Designing a minibinder for ribosomal RNA large subunit methyltransferase H

The starting design is a 69-residue minibinder that lays an N-terminal loop and two helices against ribosomal RNA large subunit methyltransferase H from Alphaproteobacteria. Structures and outcomes alike are computed here, not measured in an assay.

Target: MKITIGAIGRARGGPEAVLLENFKKRITAWPVRVREFELRRKVAADRISDLEGELLLSAVPDGAHVVVLDETGKLTTSAGLAKNMVDLQDQGYRNLVFLIGGANGHADAVRARANRITAFGRNTWPHLLMRALLVEQIYRAQQIIARHPYHRP

Starting binder: QSKLGVSKKSLKELLKKYVKFYDELIEKYKNSDDEEDKEALEELDESKEEIKRFLRENGLSDIVEEVFN

Predicted complex (target, then binder):
């Protein structure tokens, strides 16, 4: 199963990007890639979310399982994420995509595509830190699964 | 209690690594006279202050004091 993280905004090599890469290189159970998107031109404020949503959806292969990260979603734990990833592999999903929106939130089209809308709490995380946290949680899910080998495919 | 979906211990460990990498980047750029490096230093400081503000707003000022000082 391949993992893609689609995110709005560029990390520009800051500490969050270094932190993300540090955890990403330790994930061996799944290929993980991060794709960054940003609007290249000024747009009307009421169009930002829709256009950012189009960029995010461009990262979604056909038949992918899509998890949208949003504070209104279902709360999750590290153990819950690990279980979900095992279940998706057992169901035969080839692609798992996490989508992280910008400051204006997610478009309706992104929410409509989501197989799951998930939260790491009822708060708006700094968006660059959120990506590093997600990659750390994927690494932690790998470690949880490794402690229970009978759940490995 | 915290509104966060991740454990306080896990978040603290993540942020200790963040500060380590932040300090390494500051050291790398602090003596540069390159205009792009000076802009990068300003962006690093702004990003760190945003994280500290977020932690305080979410009842985690103890993490700010332990990790960022």
């Amino acid at each position: 199963m391949k993992i893609t993280i689609g995110a709005i905004g560029r990390a520009r090599g800051g500490p969050e990007a270094v932190l993300l890469e540090n955890f990403k290189k330790r994930i061996t159970a799944w290929p993980v890639r991060v794709r960054e998107f940003e609007l290249r031109r000024k747009v009307a404020a009421d169009r930002i979310s829709d256009l950012e949503g189009e960029l995010l959806l461009s990262a979604v292969p056909d038949g992918a399982h899509v998890v949208v990260l949003d504070e209104t979603g279902k709360l999750t734990t590290s153990a819950g994420l690990a279980k979900n990833m095992v279940d998706l592999q057992d169901q035969g999903y080839r692609n798992l995509v996490f989508l992280i929106g910008g400051a204006n939130g997610h478009a309706d089209a992104v929410r409509a595509r989501a197989n799951r809308i998930t939260a790491f709490g009822r708060n708006t995380w700094p968006h660059l830190l959120m990506r590093a946290l997600l990659v750390e949680q994927i690494y932690r899910a790998q470690q949880i699964i490794a402690r229970h080998p009978y759940h490995r495919p | 209690q915290s509104k966060l979906g991740v454990s306080k211990k896990s978040l603290k460990e993540l942020l200790k690594k963040y500060v380590k990498f932040y300090d390494e980047l500051i050291e790398k750029y602090k003596n540069s006279d390159d205009e792009e490096d000076k802009e990068a230093l300003e962006e690093l400081d702004e990003s760190k202050e945003e994280i500290k503000r977020f932690l305080r707003e979410n009842g985690l000022s103890d993490i700010v004091e332990e990790v960022f000082n």

The binder's loop forms backbone hydrogen bonds with target F120 and R122. Its first helix lies along a largely hydrophobic surface that includes target P15, L19, F23 and L133. Its second helix reaches target R12 and E16 and the stretch from N123 to P126. Each round makes substitutions in the current lead, the best binder so far, which is initially this design.

Q: Would L4N/L14V/L15Y make the binder better?

A: Probably not; it looks far worse. In the lead, binder L4 touches target N123 and W125, binder L14 sits among target L19, F23, L133 and E136, and binder L15 meets target L129. The variant cannot be placed reliably, but making these leucines polar, shorter and bulkier, respectively, plausibly spoils their hydrophobic fit.

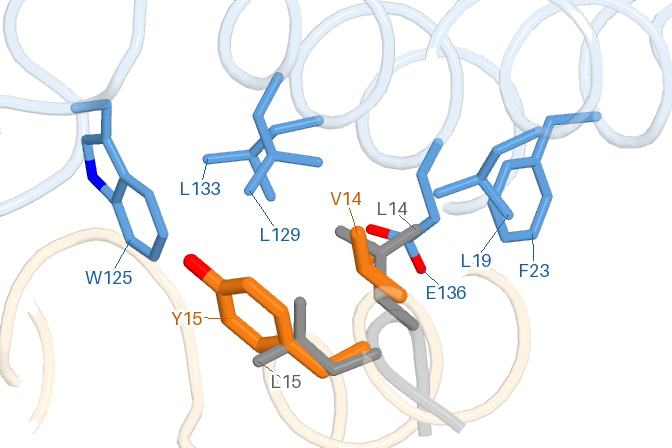
L14V and L15Y near target L19, F23, L129 and L133, with old side chains gray, new ones orange and target residues blue. Only one of the repeated predictions is pictured each time, with dashes for its possible hydrogen bonds; the text counts only contacts that most of the models share.

Q: Compare Y18I/S47E/F54V with the current lead: which binds more tightly?

A: The lead, by a wide predicted margin. Binder Y18 covers target P15 and E16, binder S47 hydrogen-bonds to that glutamate, and binder F54 spans target N123 to P126. No dependable pose emerges for the variant, which loses two rings and may set an acid against target E16.

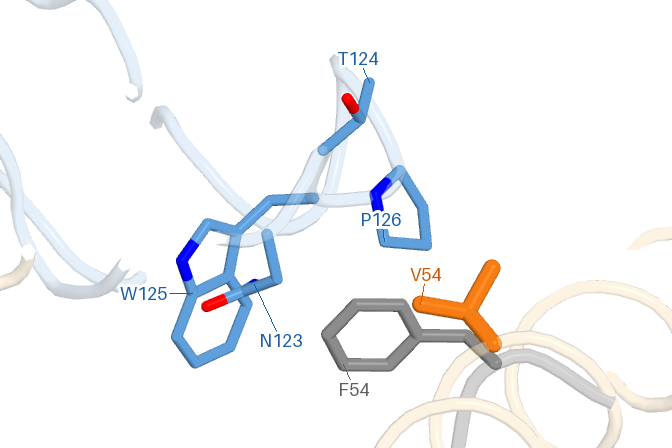
F54V, overlaid on the earlier pose, beside target N123, T124, W125 and P126.

Q: Keep, cut or indifferent: L11F/E43R/S47F/F54S?

A: Cut; predicted binding falls sharply, and the binder's position becomes uncertain. Binder E43 pairs with target R12, which an arginine would probably repel. Binder S47 also loses its hydroxyl and F54 its ring, while L11 grows bulkier beside target W125. Any of these could contribute.

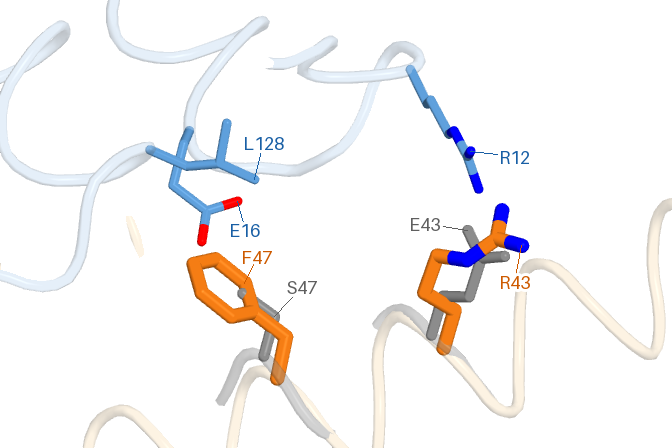
S47F and E43R, overlaid on the earlier pose, near target R12 and E16.

Q: Would V6T/L11D/F21Y improve the binder?

A: Probably not; it looks much worse, with no settled pose. Binder V6 and L11 both touch target W125, and binder F21 rests on target V18, L19 and N22. Adding polarity at all three sites, especially a charge against tryptophan, likely makes them costlier to bury.

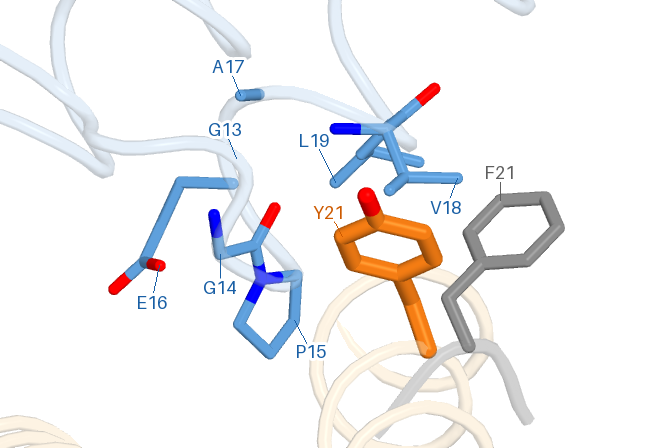
F21Y, overlaid on the earlier pose, near target P15, V18 and L19.

Q: Which binds more tightly, K3N/G5A/V6I or the current lead?

A: The variant, by prediction, and it becomes the lead. Binder positions 3 and 5 keep their backbone hydrogen bonds to target R122 and F120, and now also pack against those residues. Binder I6 retains the valine's contacts with target W125 and L133 but not F120, and binder L4 leaves target N123. Replacing glycine may also steady the loop, though the substitutions share the credit.

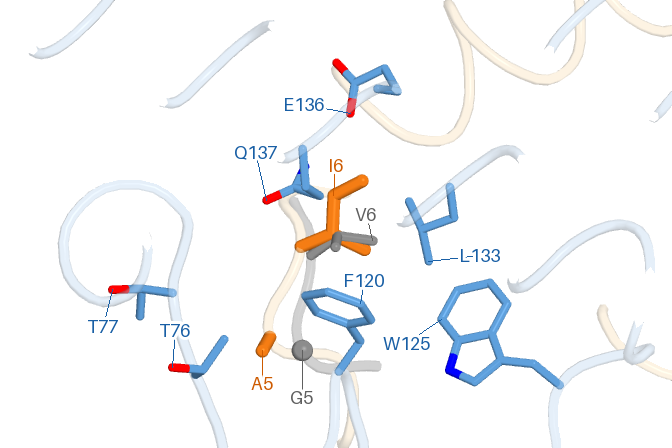
G5A and V6I among target F120, W125, L133 and Q137.

Q: What is the call on A5I/L14I/L44K/F54L?

A: Cut; modelled binding is far worse, with no trustworthy pose. A branched side chain at binder position 5 may crowd the backbone pairing with target F120. The variant also reshapes binder L14, puts a charge where binder L44 meets target P15, and removes the binder's F54 ring, so the cause is unresolved.

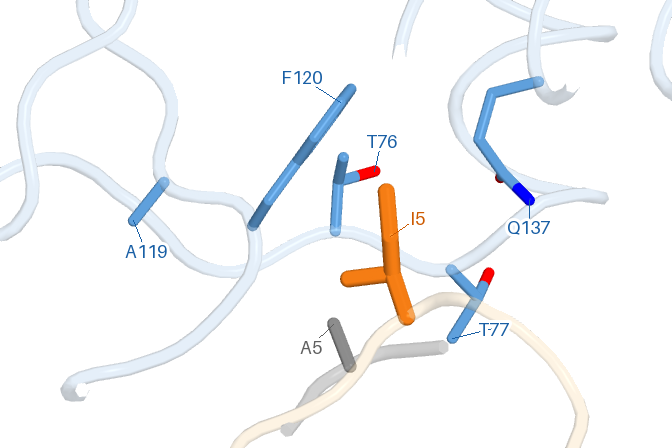
A5I beside target T76, T77, A119 and F120.

Q: Would S10T/K17Q make the binder better?

A: Probably, yes, and both substitutions carry forward. Binder T10 keeps the serine's hydrogen bond to target R140 and adds packing against it. Binder Q17 still touches target L19, gives up target F23, and removes a positive charge near target R26. Snugger packing, less repulsion or both could explain the gain.

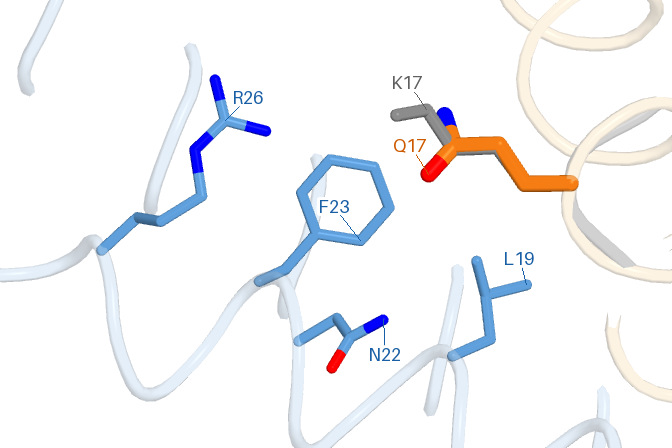
K17Q near target L19, F23 and R26.

Q: Compare Q17D/Y18M/E50Y with the current lead: which binds more tightly?

A: The lead is strongly favored in the prediction, and the variant has no clear placement. A short, charged aspartate seems a poor replacement for binder Q17 against target L19. Methionine lacks the flat face that binder Y18 offers target P15, and tyrosine adds bulk where binder E50 meets target P126.

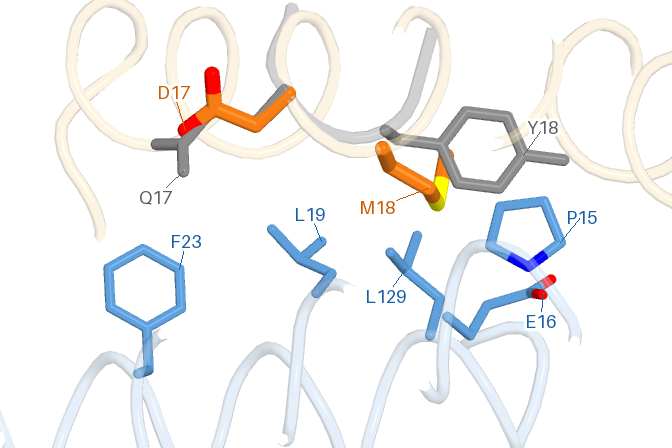
Y18M and Q17D, overlaid on the earlier pose, near target P15, E16 and L19.

Q: Keep, cut or indifferent: Y18H/F54V?

A: Cut; computed binding drops steeply, leaving no reliable pose. The binder's aromatic contacts with target P15 and E16 and with target N123 to P126 both shrink. These patches may need broad side chains, although the pair cannot show which matters more.

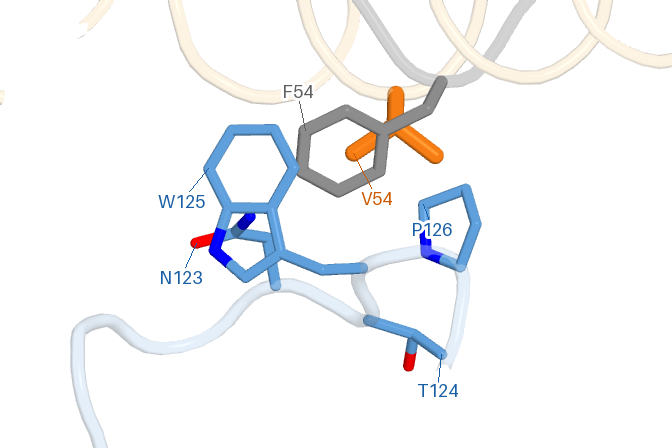
F54V against target N123, T124, W125 and P126.

Q: Would Q1S/Y18W/F21A/A40K improve the binder?

A: Probably, yes; this becomes the lead. Binder W18 keeps the tyrosine's packing on target P15 and E16, reaches target L19 and hydrogen-bonds to E16. Binder A21 still touches target P15 and V18 but gives up L19, perhaps making room for the tryptophan. Binder positions 1 and 40 make no lasting target contact before or after. Elsewhere, binder E43 regains its salt bridge to target R12, while binder Y22 and I51 loosen from target P15 and L129, respectively.

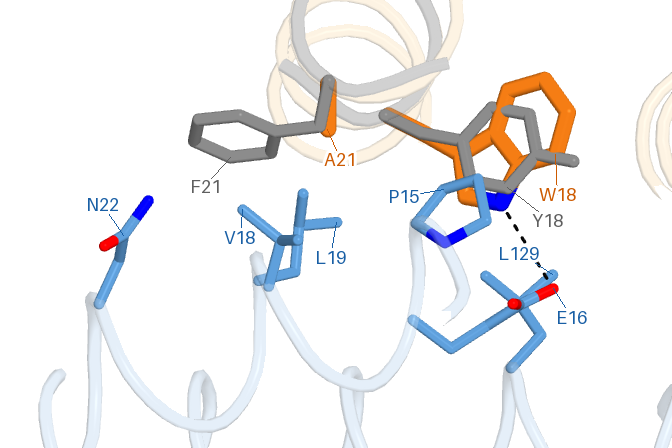
Y18W and F21A near target P15, E16, V18 and L19.

Q: Which binds more tightly, Y22I/F54L/N58Q or the current lead?

A: The lead, by a large computed margin. Of the target stretch from N123 to P126 that binder F54 covers, leucine retains only P126. Binder I22 gains packing on target P15, and binder Q58 bonds to the backbone of target T124. These and other gains apparently cannot offset the smaller footprint and the lost polar links to target R12 and E16.

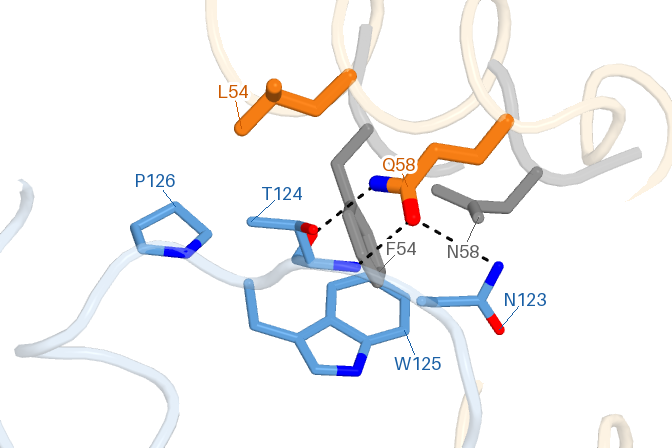
F54L and N58Q beside target N123, T124, W125 and P126.

Q: What is the call on L4F/E13R/L25Y?

A: Cut; expected binding is much worse. Binder F4 adds target N123 to the leucine's contact with W125, but binder Y25 holds only target G14, losing P15. Binder E13 only grazes target R140, whereas arginine brings a like charge close to it. Repulsion and lost proline packing are plausible causes.

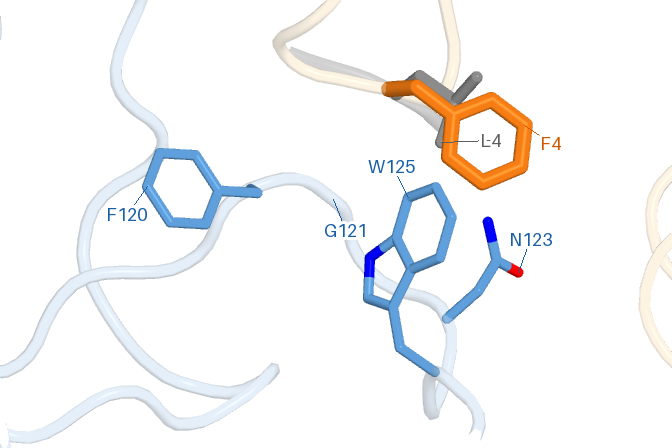
L4F near target F120, G121, N123 and W125.

Q: Would I6V/L44K make the binder better?

A: Probably not; it looks worse. In this lead, binder I6 touches target F120, L133 and Q137, and the shorter valine loses F120. Binder K44 only brushes target R12, G14 and P15, where leucine packs against the proline. Both changes thin the hydrophobic contact, which may outweigh binder Y22 returning to target P15.

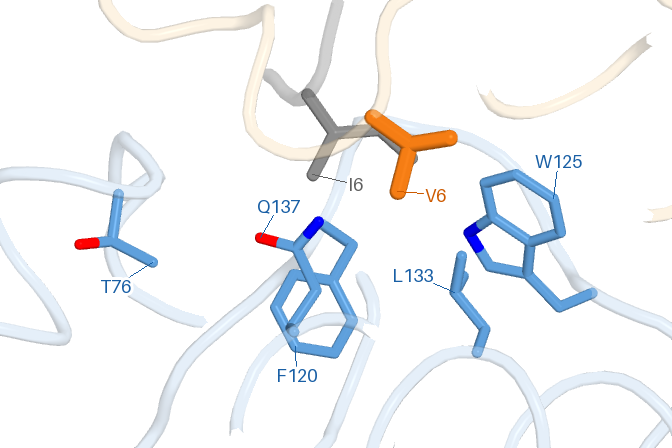
I6V among target F120, W125, L133 and Q137.

Q: Compare T10S/W18Y/A21Y with the current lead: which binds more tightly?

A: Neither; the predictions look equivalent, so the lead stays. Binder S10 loses the hydrogen bond to target R140, and binder Y18 loses target L19 and the bond to E16. However, binder Y21 picks up target L19 and bonds to target N22, while binder K40 bonds to the backbone of target R12. Binder positions 18 and 21 seem able to trade the job of covering that leucine.

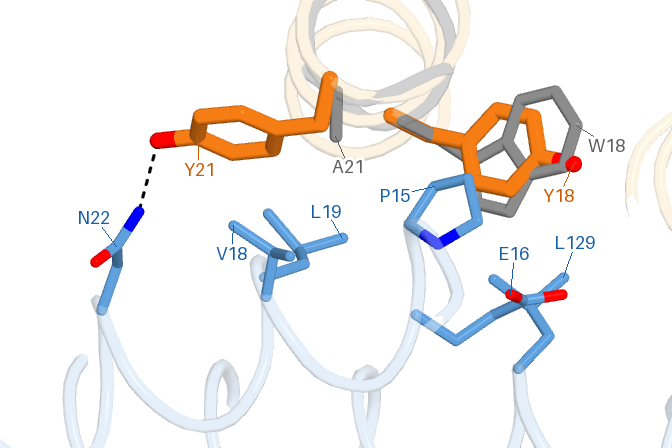
W18Y and A21Y near target P15, E16, L19 and N22.

Q: Keep, cut or indifferent: N3E/F54L?

A: Cut; predicted binding worsens. Binder E3 loses the asparagine's backbone bond and packing with target R122, despite carrying a complementary charge. Binder L54 keeps target W125 and P126 but releases N123 and T124, and the salt bridge to target R12 disappears. Both substitutions seem to loosen the hold on one target loop.

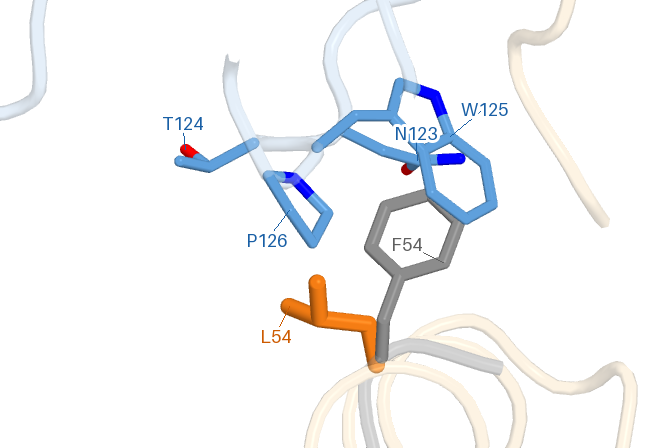
F54L against target N123, T124, W125 and P126.

Q: Would A5S/L25M/I51L improve the binder?

A: Probably not; it looks worse. Binder S5 trades the alanine's packing on target T76 for hydrogen bonds to the backbone of target T76 and F120. Binder M25 and L51 make much the same contacts as before. These local changes explain little, but elsewhere binder L14 loses target F23, and the polar links to target R12 and E16 break.

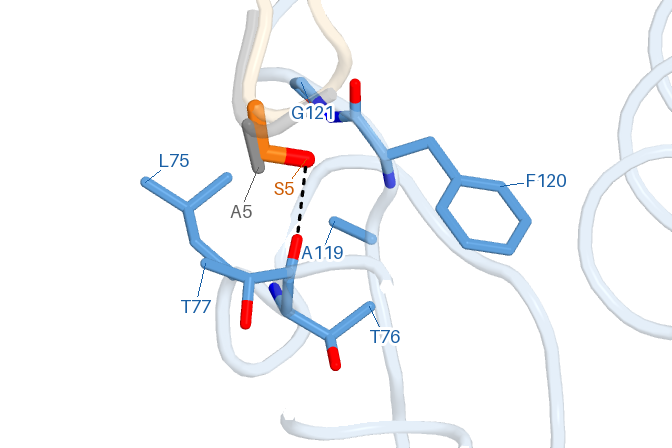
A5S among target L75, T76 and F120.

Q: Which binds more tightly, A5P/Q17E/W18Y or the current lead?

A: The lead is predicted to. Proline has no amide hydrogen, and binder P5 loses the backbone pairing with target F120, bonding to target S78 and Q137 instead. Binder I6 also leaves target F120. Binder E17 scarcely reaches target L19, and binder Y18 gives up both that leucine and the bond to target E16, this time with no large residue at binder position 21 to compensate.

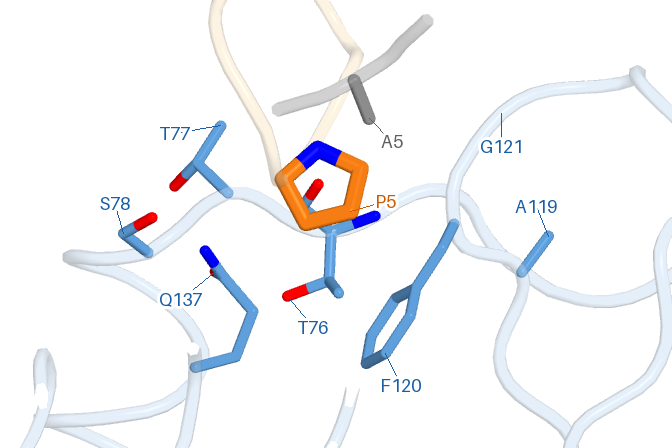
A5P, with the old binder overlaid on the new pose, near target S78, F120 and Q137.

The best design overall is the round 10 lead, combining K3N/G5A/V6I, S10T/K17Q and Q1S/Y18W/F21A/A40K. It is predicted to bind far better than the starting design, with a confidently modelled interface.

Final binder: SSNLAISKKTLKELLKQWVKAYDELIEKYKNSDDEEDKEKLEELDESKEEIKRFLRENGLSDIVEEVFN

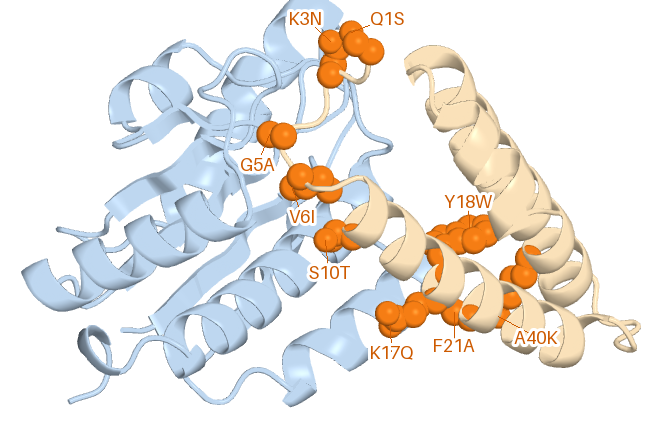
The final complex, with the target pale blue, the binder pale orange and side chains that differ from the start as orange spheres.

The predictions favor a binder loop that pairs its backbone with target F120 and R122, using asparagine at position 3, a small alanine at 5 and a hydrophobic isoleucine at 6. On the binder's first helix, they favor leucines at 11, 14 and 15 against the hydrophobic surface, threonine at 10 for target R140, and neutral glutamine at 17. They also favor a large aromatic at binder position 18, with either it or position 21 covering target L19. Binder L25 and L44 add packing on target P15, while binder E43 and S47 supply polar partners for target R12 and E16.

Every variant that replaces binder F54 fares worse, suggesting that target N123 to P126 wants a broad ring. The predictions also discourage positive charge near the target's arginines, charge at hydrophobic contacts, and proline or bulk at binder position 5. Because substitutions always come in groups, each of these preferences remains an inference.